# Side-chain recognition between a minibinder and a BRO-N domain protein

The target is a BRO-N domain-containing protein from Bacillaceae.

Target sequence: MYGEIAELTVLFYGGTAIRSAVTSRGELYLLASDFGKDILGLSNPGHLLSNLEPGFKKKVKLSFEEHLNPQNYVLVNRYGVMSMLFRAKQPRVSRKDFLDWFLQTEKESTLHKRVPSSSFY

Starting minibinder: MSRTIETIEVKNPNGDIQTFNADKEELELQYRFFKKAVKEGKKQLKKEAKELSKEEREVLEDMKEYRKKILEALERARRRQ

In silico complex, binder last:
């Protein structure tokens, strides 16, 4: 049983937008199509996605815009991200730099969930 | 040749328990994909003179442990017949 999707967002790596989700446990997922096409430069990310372990991806029915009917999406977690970064032949980014960014971004999302309004301002 | 499908239950790296229908041939392809991914990733990082952080190494170890759990669950299913 996966943690429930608690928040939908759009993240930016450089100038590249990646639709994303955070679970109630603070786990960061990236939309596999945005990540695969725009970060990894894949014309058809479906092949890599079909080869991912079940625990590295999540099939969900979501709406990223309030007015639209939910659609089926594939999301990838940290394990899917690492696997796909390693297998992509010519990613548009440094594999190490992107992975560093992903894990740091996930921590920042988890920290927000754990400290909902506490700020020393 | 017909596919052998087993229902297996595996604990994911985040602690969640997941039940899925395992197509043995598909799982074998996924295993080969994973092994190749690790090998290629290490090779690329070495060429870039970069090392995985402690946290990144822990992610990789979680992936390896998950693979062991998948294989053990499949092996148990094969033995039950």
């Amino acid at each position: 049983m996966y943690g429930e999707i608690a928040e939908l967002t759009v993240l930016f790596y450089g100038g590249t937008a990646i639709r994303s989700a955070v679970t109630s446990r603070g786990e960061l997922y990236l939309l596999a199509s945005d990540f695969g096409k725009d970060i990894l430069g894949l014309s058809n990310p479906g092949h890599l996605l079909s080869n991912l372990e079940p625990g590295f991806k999540k099939k969900v029915k979501l709406s990223f815009e309030e007015h639209l009917n939910p659609q089926n999406y594939v999301l990838v977690n940290r394990y899917g991200v690492m696997s796909m970064l390693f297998r992509a032949k010519q990613p548009r980014v440094s594999r190490k730099d992107f992975l560093d960014w992903f894990l740091q971004t996930e921590k920042e999302s988890t920290l927000h969930k754990r400290v909902p309004s506490s700020s020393f301002y | 040749m017909s596919r052998t499908i087993e229902t297996i239950e595996v604990k994911n790296p985040n602690g969640d328990i997941q039940t899925f229908n395992a197509d043995k041939e598909e799982l074998e392809l996924q295993y080969r994909f994973f092994k190749k991914a690790v090998k290629e990733g290490k090779k690329q990082l070495k060429k870039e003179a970069k090392e995985l952080s402690k946290e990144e190494r822990e992610v990789l170890e979680d992936m390896k442990e998950y693979r062991k759990k998948i294989l053990e669950a499949l092996e148990r299913a094969r033995r039950r017949q």

All structures and binding changes described here come from computation, with nothing measured at the bench.

## The second helix and the helical face of the target

The first design makes two substitutions in the binder's second helix, D62Q and Y66Q. Asp62 hydrogen-bonds to the target's Tyr79, while Tyr66 lies against target residues Glu53, Gly55 and Phe56 and hydrogen-bonds to the Gly55 backbone. Predicted affinity decreases sharply, and the variant cannot be placed reliably on the target. Glutamine may be a poor substitute for a broad aromatic ring, although either change could be responsible.

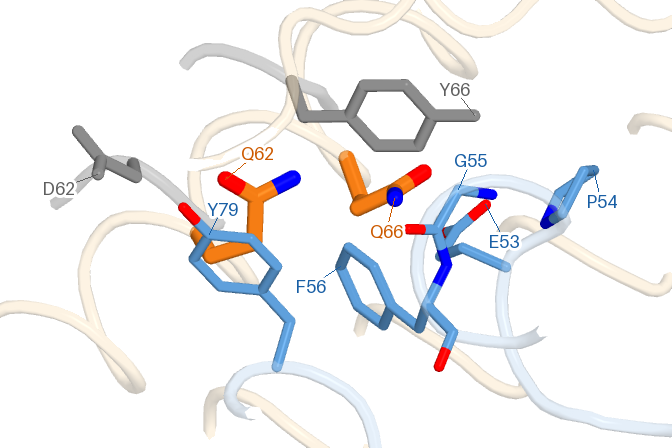
Y66Q and D62Q near target Glu53, Pro54, Gly55, Phe56 and Tyr79, with the variant laid onto the earlier pose; old side chains are gray, new ones orange and target residues blue. Throughout, dashed lines are the polar contacts of just the one model drawn; only those that persist from model to model count as bonds in the text.

K50R and E56M, again made on the starting binder, alter two charged residues. Lys50 forms a salt bridge with target Asp97, hydrogen-bonds to Ser94 and touches Lys96. Glu56 pairs with that same Lys96 and rests on Leu99 and Leu103, close to the like-charged Asp100. The predicted effect is strongly negative, with no trustworthy binding geometry. Methionine cannot form the salt bridge, a plausible cost that cannot be separated from the effect of the arginine.

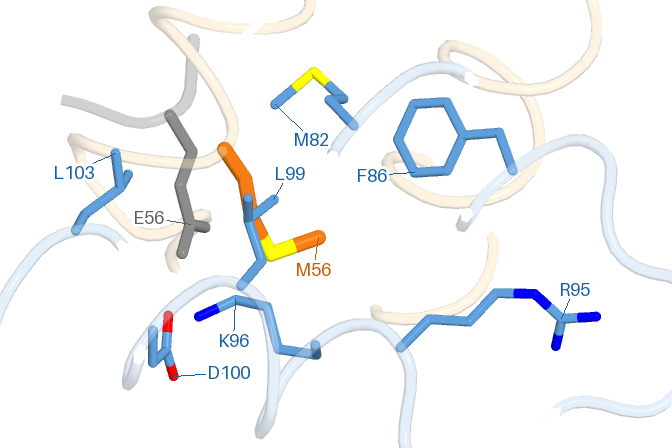
E56M, laid onto the earlier pose, among target Met82, Phe86, Lys96, Leu99, Asp100 and Leu103.

The next design combines E55H and M63T. Glu55 bridges to the target's Arg78 and Lys107 and touches Leu103, and Met63 sits among target Phe56, Tyr79, Met82 and Ser83. This pair is predicted to be severely damaging and leaves the binder's position uncertain. Histidine gives up the negative charge and threonine lacks methionine's reach, so both are suspects.

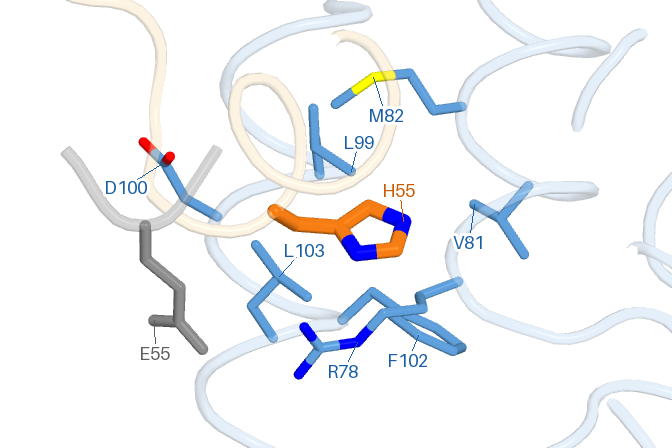
E55H, laid onto the earlier pose, near target Arg78, Val81, Met82, Leu99, Phe102 and Leu103.

A37G removes a methyl group that touches target Arg87 from the binder's first helix. It comes with K64I, at a second-helix position with no lasting target contact. The design ranks higher and becomes the current lead. Neither new residue holds a contact, but binder Phe33 and Phe34 now meet target Glu53, and binder Gln44 reaches Phe86. Some contacts lapse, including that of binder Phe20 with Pro54. The helices may have settled differently, though the contacts do not reveal which substitution helps.

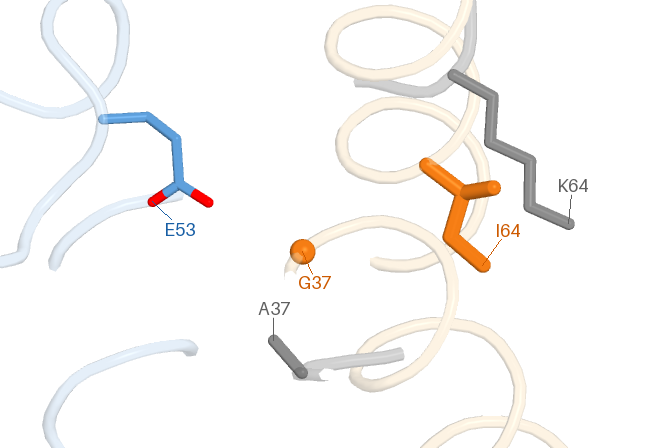
A37G and K64I with target Glu53, the old binder laid onto the new pose.

On this lead, I17Y replaces a strand residue that only grazes target Tyr2, and E56W replaces the glutamate paired with target Lys96. Predicted binding is greatly reduced. Tyr17 remains peripheral, whereas Trp56 spreads over target Arg78, Met82, Leu99, Phe102 and Leu103 and hydrogen-bonds to the Leu99 backbone. The salt bridge is gone, as is the packing of binder Asp62 on Tyr79. Extra hydrophobic contact may not repay the lost charge pair, although Tyr17 could also contribute.

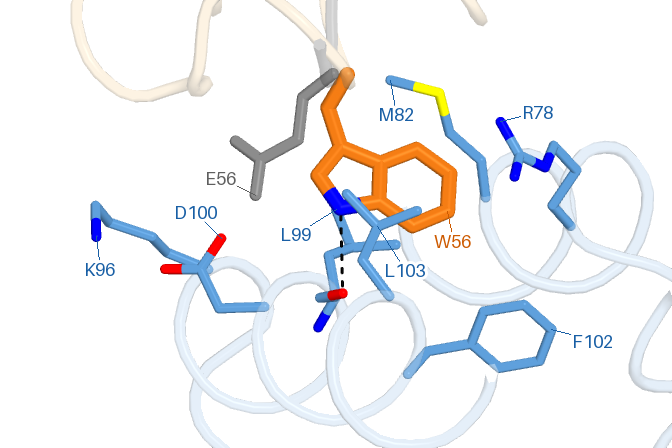
E56W among target Arg78, Met82, Lys96, Leu99, Asp100, Phe102 and Leu103.

M63L changes only the methionine lodged among target Phe56, Tyr79, Met82 and Ser83. Predicted affinity decreases. Leucine keeps the aromatic neighbors but loses Met82 and Ser83, and new hydrogen bonds from binder Glu56 and Arg67 do not make up the difference. The site appears to suit a long, flexible, unbranched side chain.

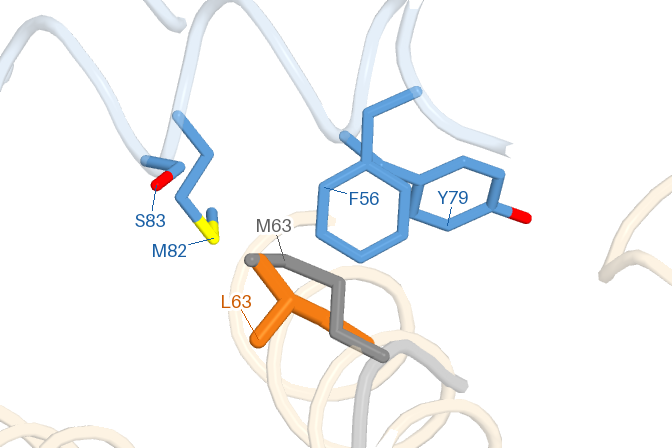
M63L beside target Phe56, Tyr79, Met82 and Ser83.

## The hairpin and the flanking contacts

N14Q lengthens a residue in the loop of the binder's hairpin, where Asn14 hydrogen-bonds to target Glu27 and makes a backbone hydrogen bond with Arg25. It is paired with I70V, which has no persistent partner on the target. The predicted effect is positive, and both substitutions join the current lead. Gln14 keeps the Arg25 bond, lies against Glu27 and Tyr79, and now hydrogen-bonds to Asn77. Binder Asn12 and Gln18 also engage target Gly55, while the Glu55 salt bridge to target Arg78 drops out. Glutamine's longer reach is a likely explanation, but an indirect contribution from Val70 remains possible.

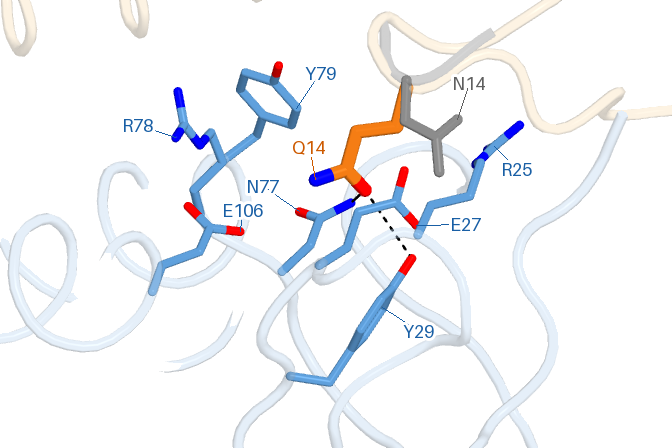
N14Q with target Arg25, Glu27, Tyr29, Asn77, Arg78 and Tyr79.

In the first helix, F34N and E48S shorten side chains that rest on target Glu53 and Phe86, respectively. The design ranks far lower. Both replacements merely brush their former partners, and binder Asn12 loses its hydrogen bond to target Gly55. These flanking positions may need enough bulk to span the gap, though their separate roles are unresolved.

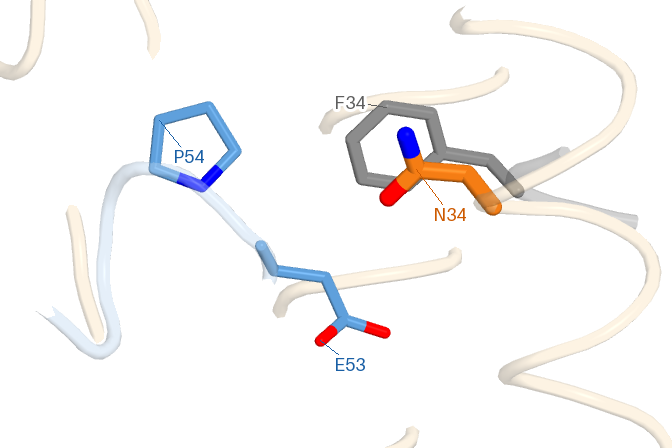
F34N beside target Glu53 and Pro54.

D16L and E56T each remove a carboxylate. Asp16 touches target Tyr2 and forms salt bridges with Arg25 and Lys58, near the like-charged Glu27, while Glu56 pairs with target Lys96. A steep fall in predicted affinity follows. Leu16 contacts Met1, Tyr2 and Arg25, and Thr56 touches Leu99 and hydrogen-bonds to Asp100. The hairpin also loses its hydrogen bonds to target Gly55 and Asn77. Neutral contacts seem inadequate replacements for the charge pairs, at one position or both.

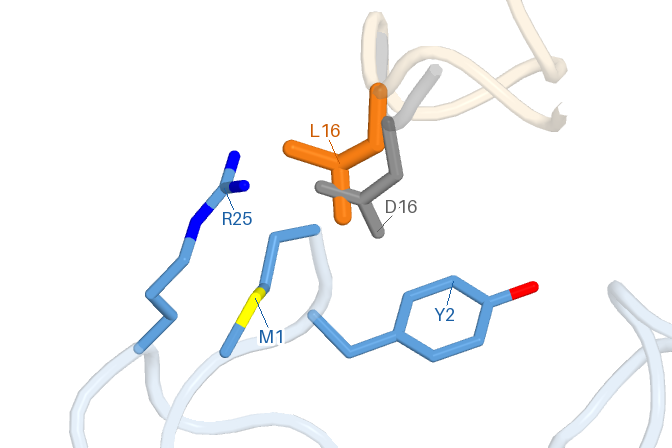
D16L near target Met1, Tyr2 and Arg25, the old binder laid onto the new pose.

## Around the target loop from Glu53 to Phe56

R67Y replaces a binder arginine that pairs with target Glu53 and leans on Phe56, close to the like-charged Arg87. The substitution is predicted to be highly damaging, and no dependable pose emerges. Losing the positive charge opposite Glu53 is a likely cause, perhaps compounded by the rigid ring.

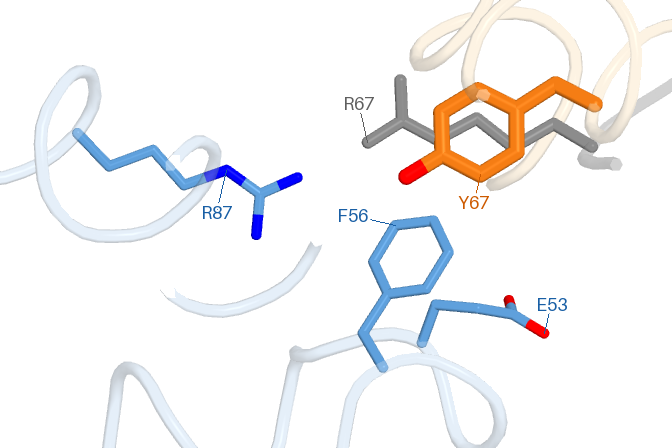
R67Y with target Glu53, Phe56 and Arg87.

Another design joins Q18S with M63Y. Gln18 covers target Pro54 and Gly55, and Met63 occupies the site between target Phe56, Tyr79, Met82 and Ser83. Predicted binding is much reduced, and the docking becomes uncertain. Tyrosine may fit poorly where a flexible chain lay, consistent with the leucine result, but shortening Gln18 could matter too.

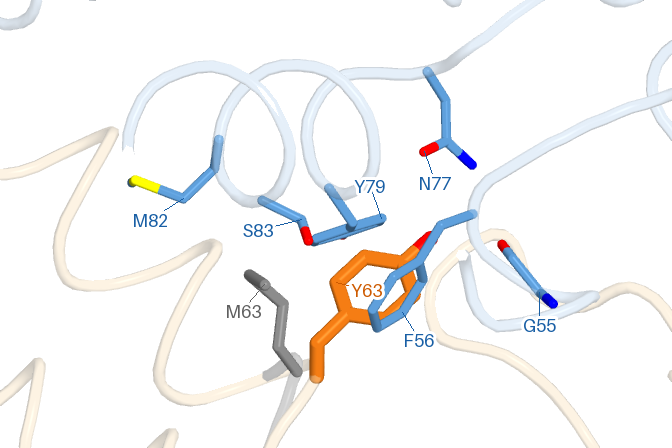
M63Y, laid onto the earlier pose, among target Gly55, Phe56, Asn77, Tyr79, Met82 and Ser83.

Away from this loop, E51Q neutralizes a first-helix glutamate that only skims target Lys96. The change is predicted to be tolerated, with essentially the same ranking, and the current lead stays in place. Gln51 is equally marginal, suggesting that a charge without a close partner adds little.

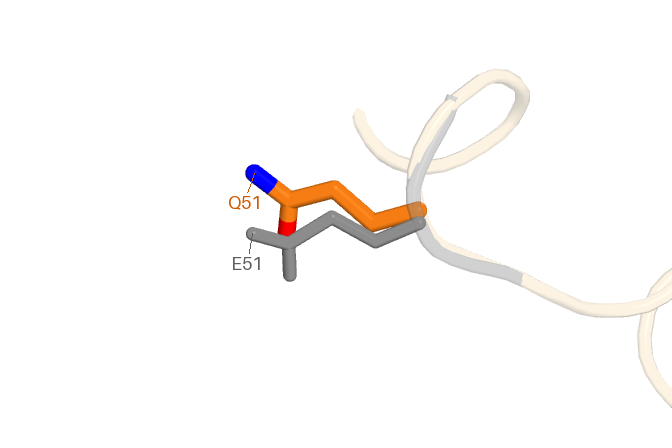
E51Q, with no target residue near enough to be drawn.

Y66V exchanges the ring that covers target Glu53, Gly55 and Phe56 and hydrogen-bonds to the Gly55 backbone. Predicted affinity decreases markedly. Valine retains only Phe56, and binder Gln18 loses touch with Gly55. This single substitution suggests that the loop needs tyrosine's broad surface, its hydroxyl or both, which would also fit the earlier glutamine variant.

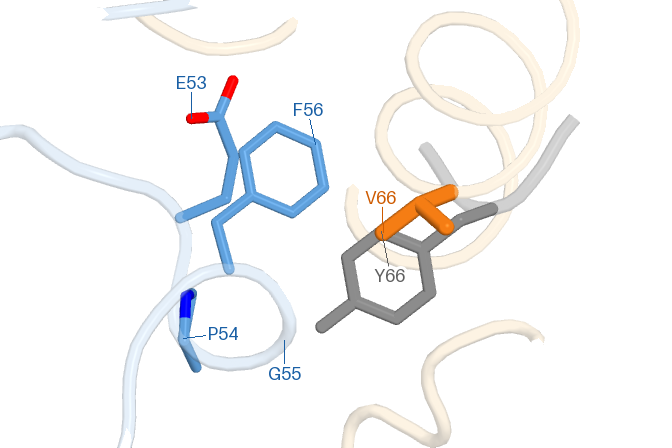
Y66V against target Glu53, Pro54, Gly55 and Phe56.

N12D places a charge on the binder's first strand, where Asn12 touches target Gly55 and hydrogen-bonds to its backbone. The substitution is predicted to be advantageous and gives a new current lead. Asp12 stays against Gly55 without that bond, and binder Gln14 loses its backbone bond to Arg25. Meanwhile, the hydrogen bond from binder Tyr66 moves from the Gly55 backbone to that of Pro54, and binder Glu55 regains its salt bridge with Arg78. Since Asp12 gains no partner itself, the benefit may come from these adjustments.

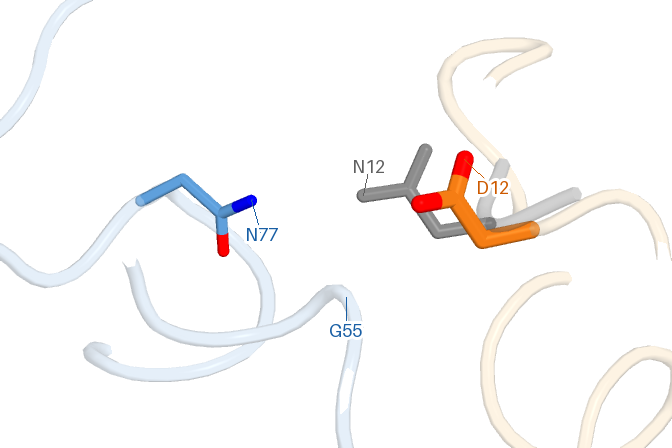
N12D near target Gly55 and Asn77.

R67E reverses the charge of the binder residue that pairs with target Glu53 and sits near Arg87. This design ranks well below the current lead. Glu67 now meets Glu53 as a like charge, binder Tyr66 loses its bond to Pro54, and added packing on target Met82 and Tyr79 does not compensate. Together with R67Y, the result implies that the salt bridge outweighs any repulsion from Arg87.

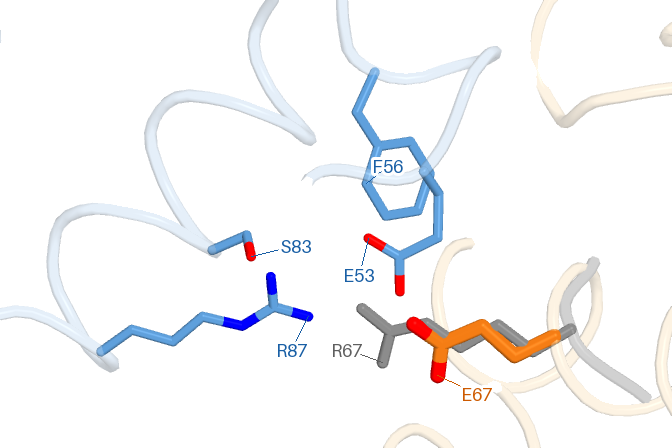
R67E with target Glu53, Phe56, Ser83 and Arg87.

F34H puts a smaller, more polar ring in place of the phenylalanine resting on target Glu53. The predicted effect is negative. His34 still touches Glu53, and the binder even adds contacts through Leu60 and Tyr66, so the contacts alone do not explain the decline. A preference for a larger nonpolar ring would fit both this design and the one carrying F34N.

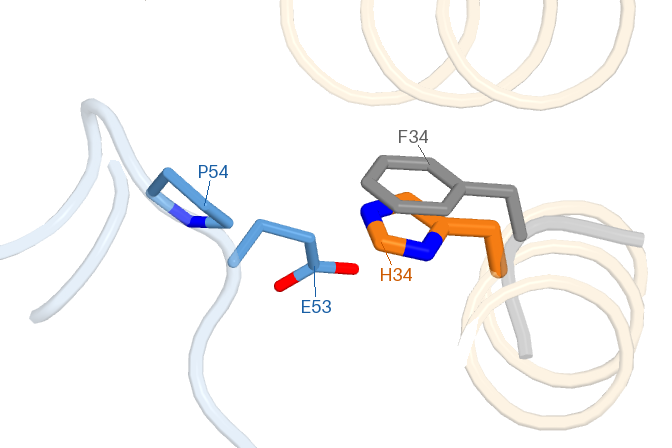
F34H beside target Glu53 and Pro54.

## The assembled interface

The best design carries N12D, N14Q, A37G, K64I and I70V. It ranks far above the starting binder, and its interface is predicted with confidence.

Final minibinder: MSRTIETIEVKDPQGDIQTFNADKEELELQYRFFKKGVKEGKKQLKKEAKELSKEEREVLEDMIEYRKKVLEALERARRRQ

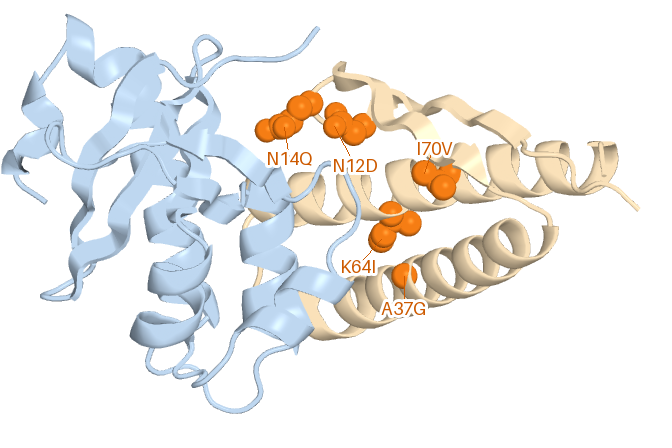
The whole final complex, with the target pale blue, the binder pale orange and side chains that differ from the start as orange spheres.

The predictions favor a binder whose second helix carries the core contacts. Position 63 prefers flexible methionine among target Phe56, Tyr79, Met82 and Ser83, with binder Val59 packing alongside. Position 66 prefers tyrosine against the target's Pro54 to Phe56 loop, and position 67 a positive side chain opposite Glu53. In the first helix, phenylalanine is favored at position 34.

Acidic binder residues face the target's basic ones: Asp16 with Arg25, Glu55 with Arg78 and Lys107, and Glu56 with Lys96. Every design that replaces one of them ranks far lower, although each includes a second substitution. In the hairpin, the predictions support aspartate at position 12 and, less directly, glutamine at position 14 reaching target Tyr29 and Asn77.

The changes to avoid, on these predictions, are branching or a ring at position 63, smaller side chains at 34 and 66, loss of the positive charge at 67, and trading paired carboxylates for neutral contacts.